# Mutating a helical minibinder against a cis-CaaD-like tautomerase domain protein

The target is a tautomerase cis-CaaD-like domain-containing protein from Marasmiineae: MPFHRFYIPHGLYSPCDKRSIAEAVTDVYVKVGLPRFYVVVNFIEVSEENFYVSGKSSTDFVRISIHHIARHLPSRERKRDFMQRYEKAIEPFTKGRGIRWEIQVAEMDRDLWNENGISPPPGGSDGEILWRKLDRAIPYSTEHLELR

The starting design is a 68-residue minibinder: SDPFTSEKIDEIIDEVIEIFEESEDEEEIIERFEKLMEKYDKEMGEKQKQMIRNIFKILLYNYRLENQ

Predicted starting complex, target first:
Amino acid sequence: MPFHRFYIPHGLYSPCDKRSIAEAVTDVYVKVGLPRFYVVVNFIEVSEENFYVSGKSSTDFVRISIHHIARHLPSRERKRDFMQRYEKAIEPFTKGRGIRWEIQVAEMDRDLWNENGISPPPGGSDGEILWRKLDRAIPYSTEHLELR
Amino acid sequence: SDPFTSEKIDEIIDEVIEIFEESEDEEEIIERFEKLMEKYDKEMGEKQKQMIRNIFKILLYNYRLENQ
């Protein structure tokens, strides 16, 4: 599950901006075959008195915290490629707005992850393909694949 | 290498899903799936056939749960 938390100064992004960002972020993962519903984006508005950068209140900095669970990147090269593609997807709302921003990705333990009470199928598996097609979680256990 | 493109296999998966959406009972589901596999038999690689069968098995299992 790609979980995205955008910590934003109060009012920096409009409702339309938020929708466009969420769509652009979702597209990054759909292009690599993840189910759309895996992508969750929260916007957390932080008041000026609660947002500090360099020890000073800031109204022009966005902090982006990302958890990757479904798939991990196996090398520095793959990680840098992902970061470039992600930066490109959100560029209109970061560099294109003349603000400062920071992105950090944490890779999480997929064995501590459920979707609607189900341990998700391995990346690239037939179960994941079906979850992508249905855009919802269903039972897919390999024990269920041995039909008579 | 696989005889079908990933786009064509994706379309075949959609056909399998449609069988479950359109059919009235399990007998029809099984019959339509067997015809689908026969239709593409000479054009699918063995790995592609196994993927389609696995997806069918998952869907059939869930169909049976919902229609107990």

The site comprises a target helix bearing Asp126, Leu130, Arg132, Lys133 and Leu134, plus the following loop, from Ile138 to the C-terminus. The binder's helix 1 sits against target Lys133 and its neighbours, while helix 3 lies across Asp126, Leu130 and the loop. All structures and binding outcomes here are computed, not measured.

## Mutant 1: I17D, N54H, N62T

Should I17D, N54H and N62T be made, recognition of the target is predicted to deteriorate sharply. In the starting binder, Ile17 on helix 1 nestles against target Leu130, Lys133 and Leu134. On helix 3, Asn54 hydrogen-bonds to target Asp126, and Asn62 to the target's Pro139 backbone. The mutant has no reliable pose, though a charge beside leucines is a plausible liability.

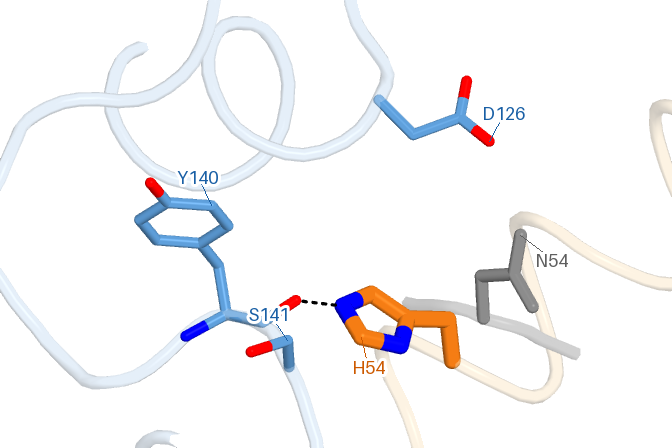
N54H with target Asp126, Tyr140 and Ser141, showing the old side chain in gray, the new in orange and the target's residues in blue. Each close-up shows one of several predicted models, with close polar atoms joined by dashes; the text follows the consensus of the predictions, so the two can differ.

## Mutant 2: I17Q, I58W, N62S

Judged against the starting design, the I17Q, I58W, N62S mutant's predicted hold is far looser. Binder Ile58, on helix 3, normally fits among target Leu130, Tyr140 and Leu145. Tryptophan may be too bulky there, and glutamine too polar at 17, but the new contacts are too uncertain to say.

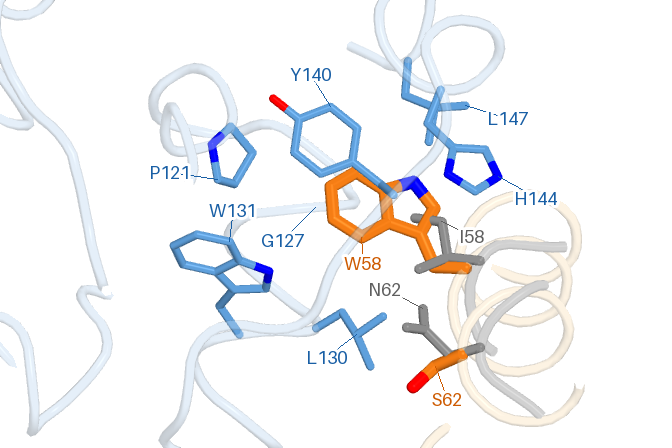
I58W and N62S with target residues including Leu130, Trp131 and Tyr140.

## Mutant 3: I17D, I58N, Y61Q

With I17D, I58N and Y61Q in place, modelled engagement is much worse than at the start, with no dependable pose. Binder Tyr61 only grazes target Pro139 beforehand, so suspicion falls mainly on the polar replacements for the isoleucines that cover target Leu130.

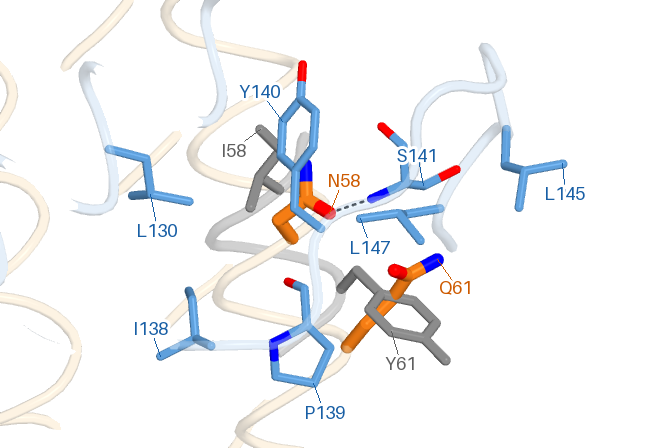
I58N and Y61Q with target residues including Leu130, Pro139 and Tyr140.

## Mutant 4: I17V, N54R, K57M

As for I17V, N54R and K57M, predicted binding suffers relative to the start. The binder's shorter Val17 still reaches target Leu134, but not Leu130 or Lys133. Met57 loses the lysine's packing against target Leu145 and Leu147. Binder Arg54 forms a salt bridge with target Asp126, and binder Asp14 gains packing against target Lys133, apparently without making up the difference.

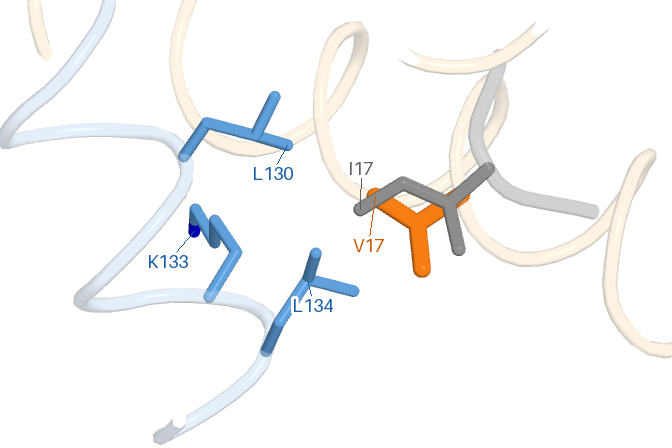
I17V with target Leu130, Lys133 and Leu134.

## Mutant 5: L59F, Y61T, N62V

Should helix 3 take L59F, Y61T and N62V, recognition is expected to fall far below the starting level. Binder Leu59 rests on target Leu130, where phenylalanine might crowd the fit, and valine cannot make Asn62's side-chain hydrogen bond. Without a trustworthy pose, these remain guesses.

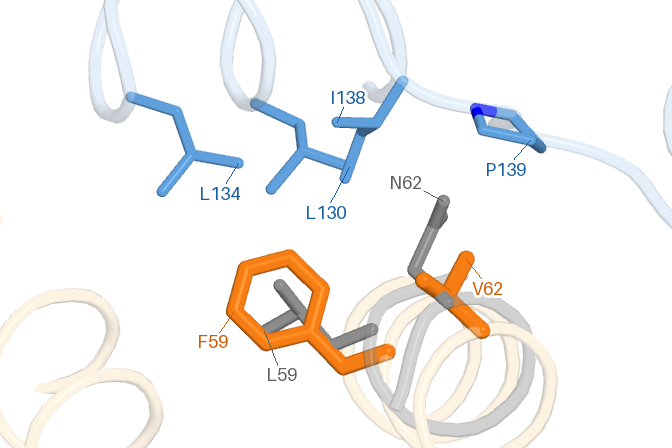
L59F and N62V with target Leu130, Leu134, Ile138 and Pro139.

## Mutant 6: I17F, N54T, N62D

Compared with the starting design, the I17F, N54T, N62D mutant has a much looser computed hold and cannot be placed reliably. Phenylalanine keeps binder position 17 hydrophobic but may be the wrong shape. Aspartate at 62 cannot donate a hydrogen bond to the target backbone, and Thr54 may fall short of target Asp126.

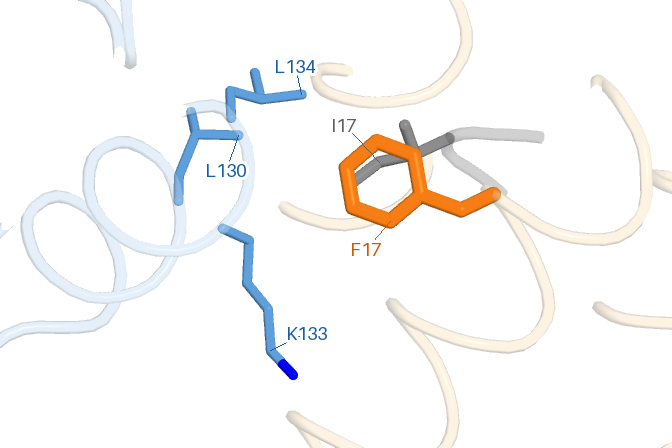
I17F with target Leu130, Lys133 and Leu134.

## Mutant 7: I17R, N54M, L60F

With I17R, N54M and L60F in place, the target is predicted to be engaged far worse than by the starting design. Arginine brings charge to the leucine patch, methionine gives up the hydrogen bond to target Asp126, and L60F enlarges a side chain that meets target Leu147. No convincing pose emerges to separate these effects.

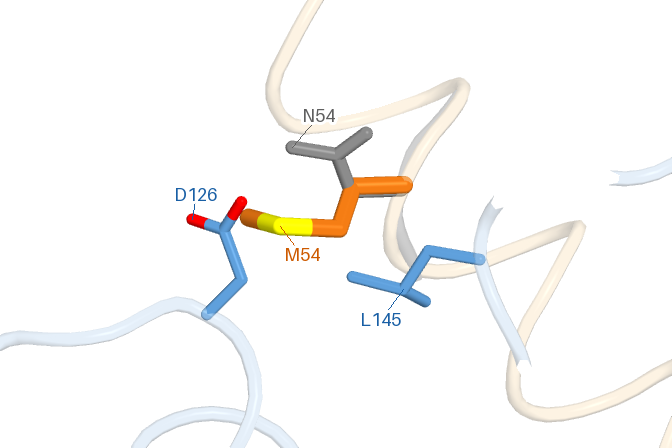
N54M, laid onto the earlier design's pose, with target Asp126 and Leu145.

## Mutant 8: M51L, I58L

In the case of M51L and I58L, predicted binding improves, making this the best design so far. Binder Leu51 keeps the methionine's contact with target Asp126. Leu58 retains target Leu130 and Leu145, trading Tyr140 for Asp126 and His144.

The pose shifts: binder Lys57 now meets target His144, and binder Tyr61 lies against target Tyr140 and Ser141. The binder loses Ile17's contact with target Lys133 and Asn62's hydrogen bond. Reshaped hydrophobic side chains seem to seat helix 3 better along the loop, though neither mutation can be credited alone. Both carry forward.

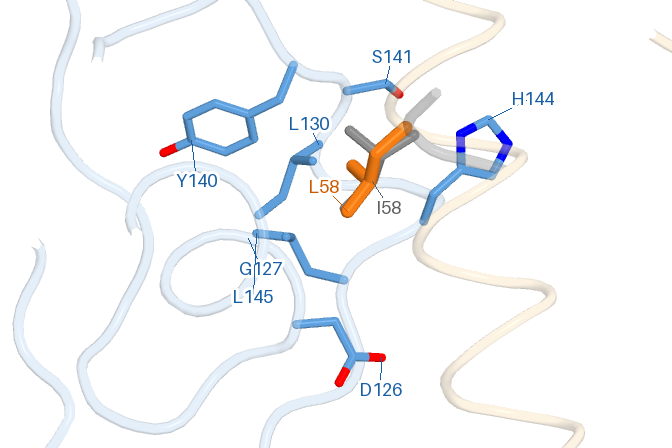
I58L with target residues including Asp126, Leu130, His144 and Leu145.

## Mutant 9: I55M, L58N, N62I

Should I55M, L58N and N62I be added to mutant 8, predicted recognition deteriorates severely, leaving no credible pose. Binder Ile55 and Leu58 both cover target Leu130, while Asn62 touches target Ile138. As in mutant 3, asparagine at 58 probably suits its largely nonpolar surroundings poorly.

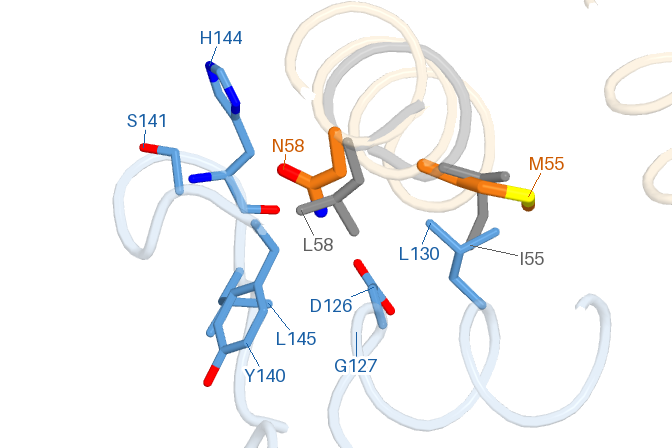
L58N and I55M, laid onto the earlier design's pose, with target residues including Leu130, His144 and Leu145.

## Mutant 10: D14A, L65V

Judged against mutant 8, the D14A, L65V mutant's modelled hold is looser. Alanine removes binder Asp14's salt bridge to target Lys133, and valine, late in helix 3, loses Leu65's contact with target Pro139. Either loss could account for the result.

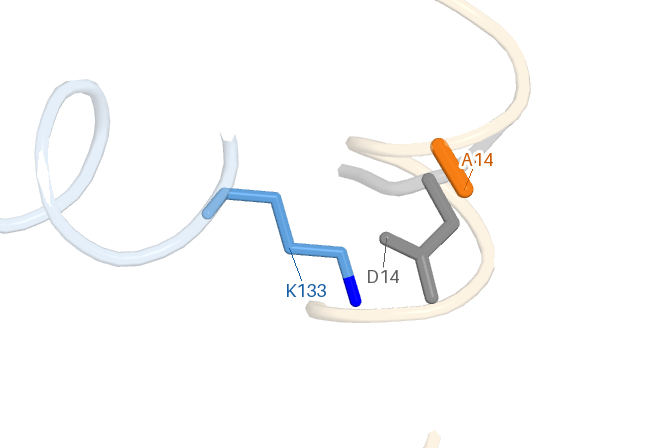
D14A with target Lys133.

## Mutant 11: D14S, N54L, K57R

With D14S, N54L and K57R in place, computed engagement is far worse than for mutant 8, and the pose is uncertain. Serine lacks the charge that pairs with target Lys133, and leucine cannot hydrogen-bond to target Asp126, so polar anchoring probably weakens on both helices. Arginine may also disturb the contact with target His144.

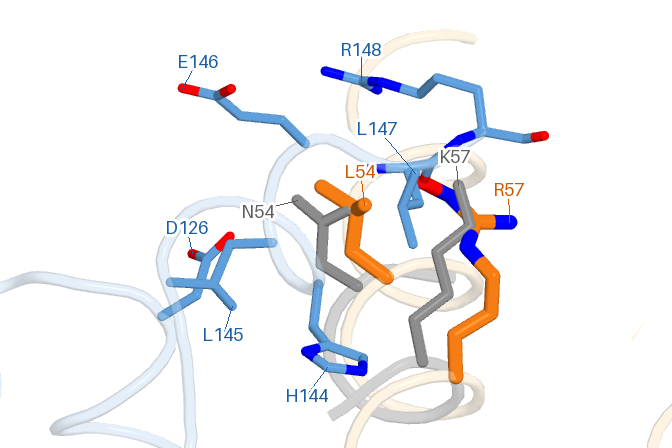
N54L and K57R with target residues including Asp126, His144 and Leu145.

## Mutant 12: D10S, K47E, N62A

As for D10S, K47E and N62A, predicted binding improves on mutant 8, and all three carry forward. On helix 1, Ser10 exchanges the aspartate's salt bridges to target Arg132 and Lys133 for hydrogen bonding to Lys133, partly through backbone. Binder Glu47 brushes target Arg148, where lysine made no lasting contact, so the charge reversal may help. Ala62 only skims target Ile138 and Pro139. These modest contacts do not clearly explain the gain.

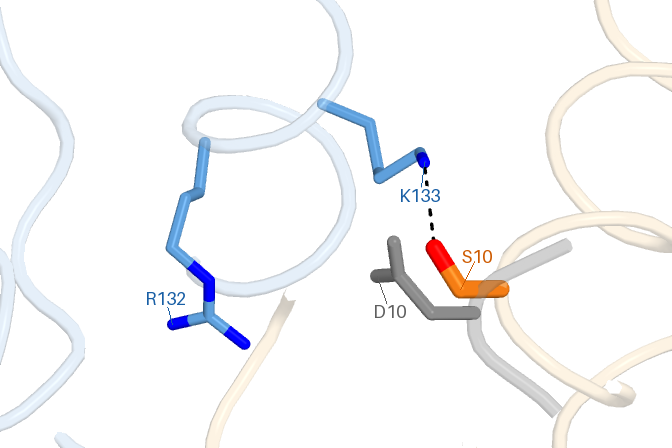
D10S with target Arg132 and Lys133.

## Mutant 13: D2N, T5P, Q50R

Should D2N, T5P and Q50R be added to mutant 12, recognition is predicted to improve, giving a new best design so far. In the binder's N-terminal loop, Asn2 loses a faint contact with target Ile129, but Pro5 settles against that residue, which threonine only grazed. Binder Pro3 gains target Val32, and Phe4 gains target Lys31 and Arg132, perhaps because proline stiffens the loop.

On helix 3, Arg50 forms a salt bridge with target Glu146, despite the like charge of target Arg148, which the glutamine lightly touched. Either region could supply the gain.

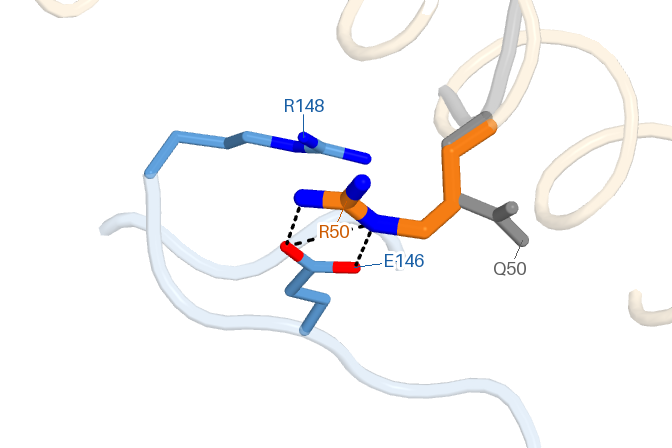
Q50R with target Glu146 and Arg148.

## Mutant 14: E11K, K35A, K57M

Set against mutant 13, the E11K, K35A, K57M mutant's predicted hold is neither appreciably firmer nor looser, and the mutations are not kept. Binder positions 11 (helix 1) and 35 (helix 2) make no persistent target contact before or after. Met57 leans on target His144 as lysine does, suggesting that this contact needs no charge.

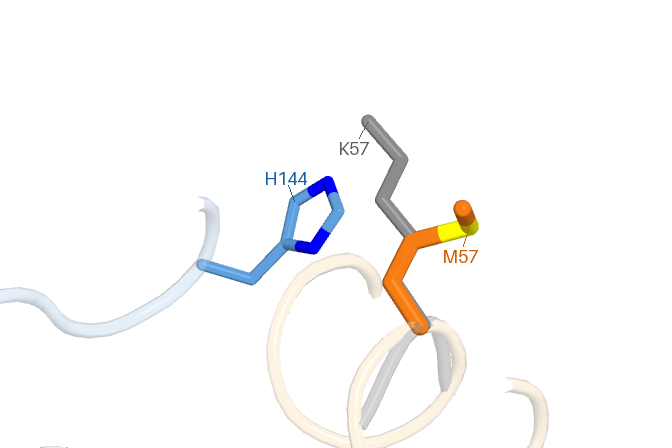
K57M with target His144.

## Mutant 15: E24K, D25N, K57M

With E24K, D25N and K57M in place, the target is expected to be engaged about as well as by mutant 13, which stays. Binder loop positions 24 and 25 remain off the interface, and Met57 again meets target His144. Other shifts, including binder Leu58 gaining target Tyr140 and binder Pro3 losing target Val32, have no evident net effect.

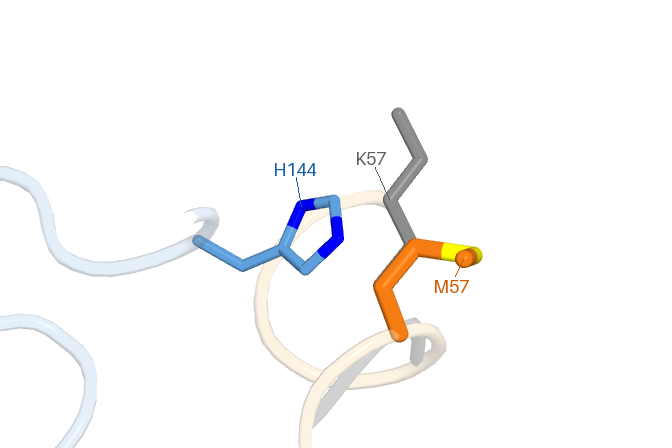
K57M beside target His144.

## Mutant 16: R50K, K57R, L58P

Turning to R50K, K57R and L58P, predicted binding suffers relative to mutant 13. Binder Lys50 loses the salt bridge to target Glu146, and Arg57 leaves target His144, although both keep their charge. Pro58 touches target Leu130, Tyr140 and Leu145 but may distort helix 3. That could explain why binder Leu51 loses target Arg148 and binder Tyr61 loses target Ser141.

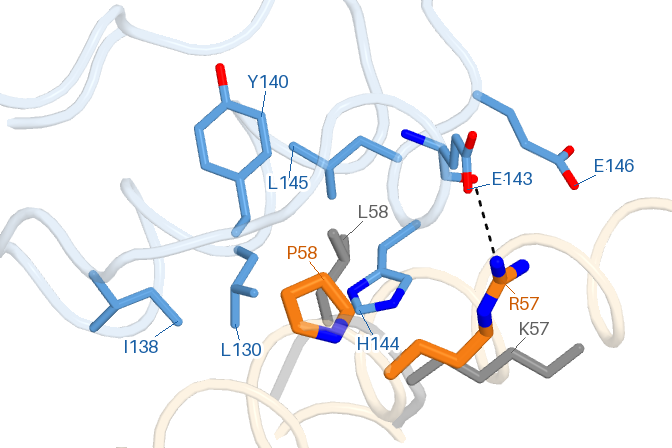
L58P and K57R with target residues including Leu130, Tyr140, His144 and Leu145.

## What this target wants from a binder

The overall best is mutant 13, predicted to bind far better than the start. It carries D2N, T5P, D10S, K47E, Q50R, M51L, I58L and N62A.

Final sequence: SNPFPSEKISEIIDEVIEIFEESEDEEEIIERFEKLMEKYDKEMGEEQKRLIRNIFKLLLYAYRLENQ

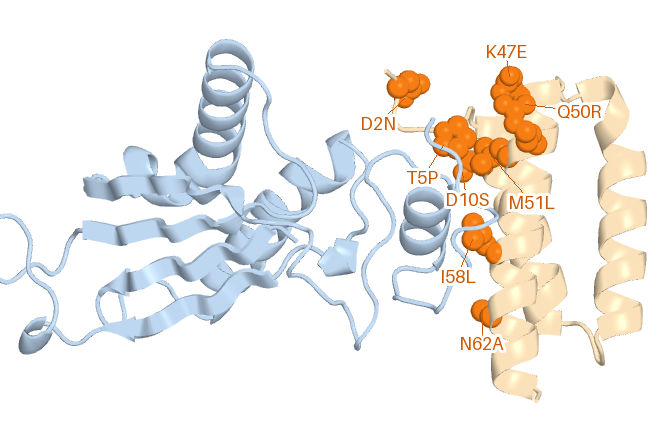
The final complex, with the target pale blue, the binder pale orange and the side chains that differ from the start as orange spheres.

The predictions favor an aliphatic core over target Leu130, made of binder Ile17, Ile55, Leu58 and Leu59, with Leu51 alongside. Around it they favor matched polar partners: binder Ser10 and Asp14 for target Lys133, Asn54 for target Asp126, Arg50 for target Glu146, and Glu47 for target Arg148, a salt bridge in the final model. At the edges, binder Pro3, Phe4 and Pro5 cover the target around Val32 and Ile129, while binder Tyr61, Ala62 and Leu65 gather around target Pro139.

Methionine at binder position 57 appears tolerated in the final design, as do the mutations tried away from the interface. The predictions argue against replacing Ile17, Asp14 or Asn54, and against asparagine, tryptophan or proline at 58. Because every mutant combines mutations, these single-position preferences are inferences.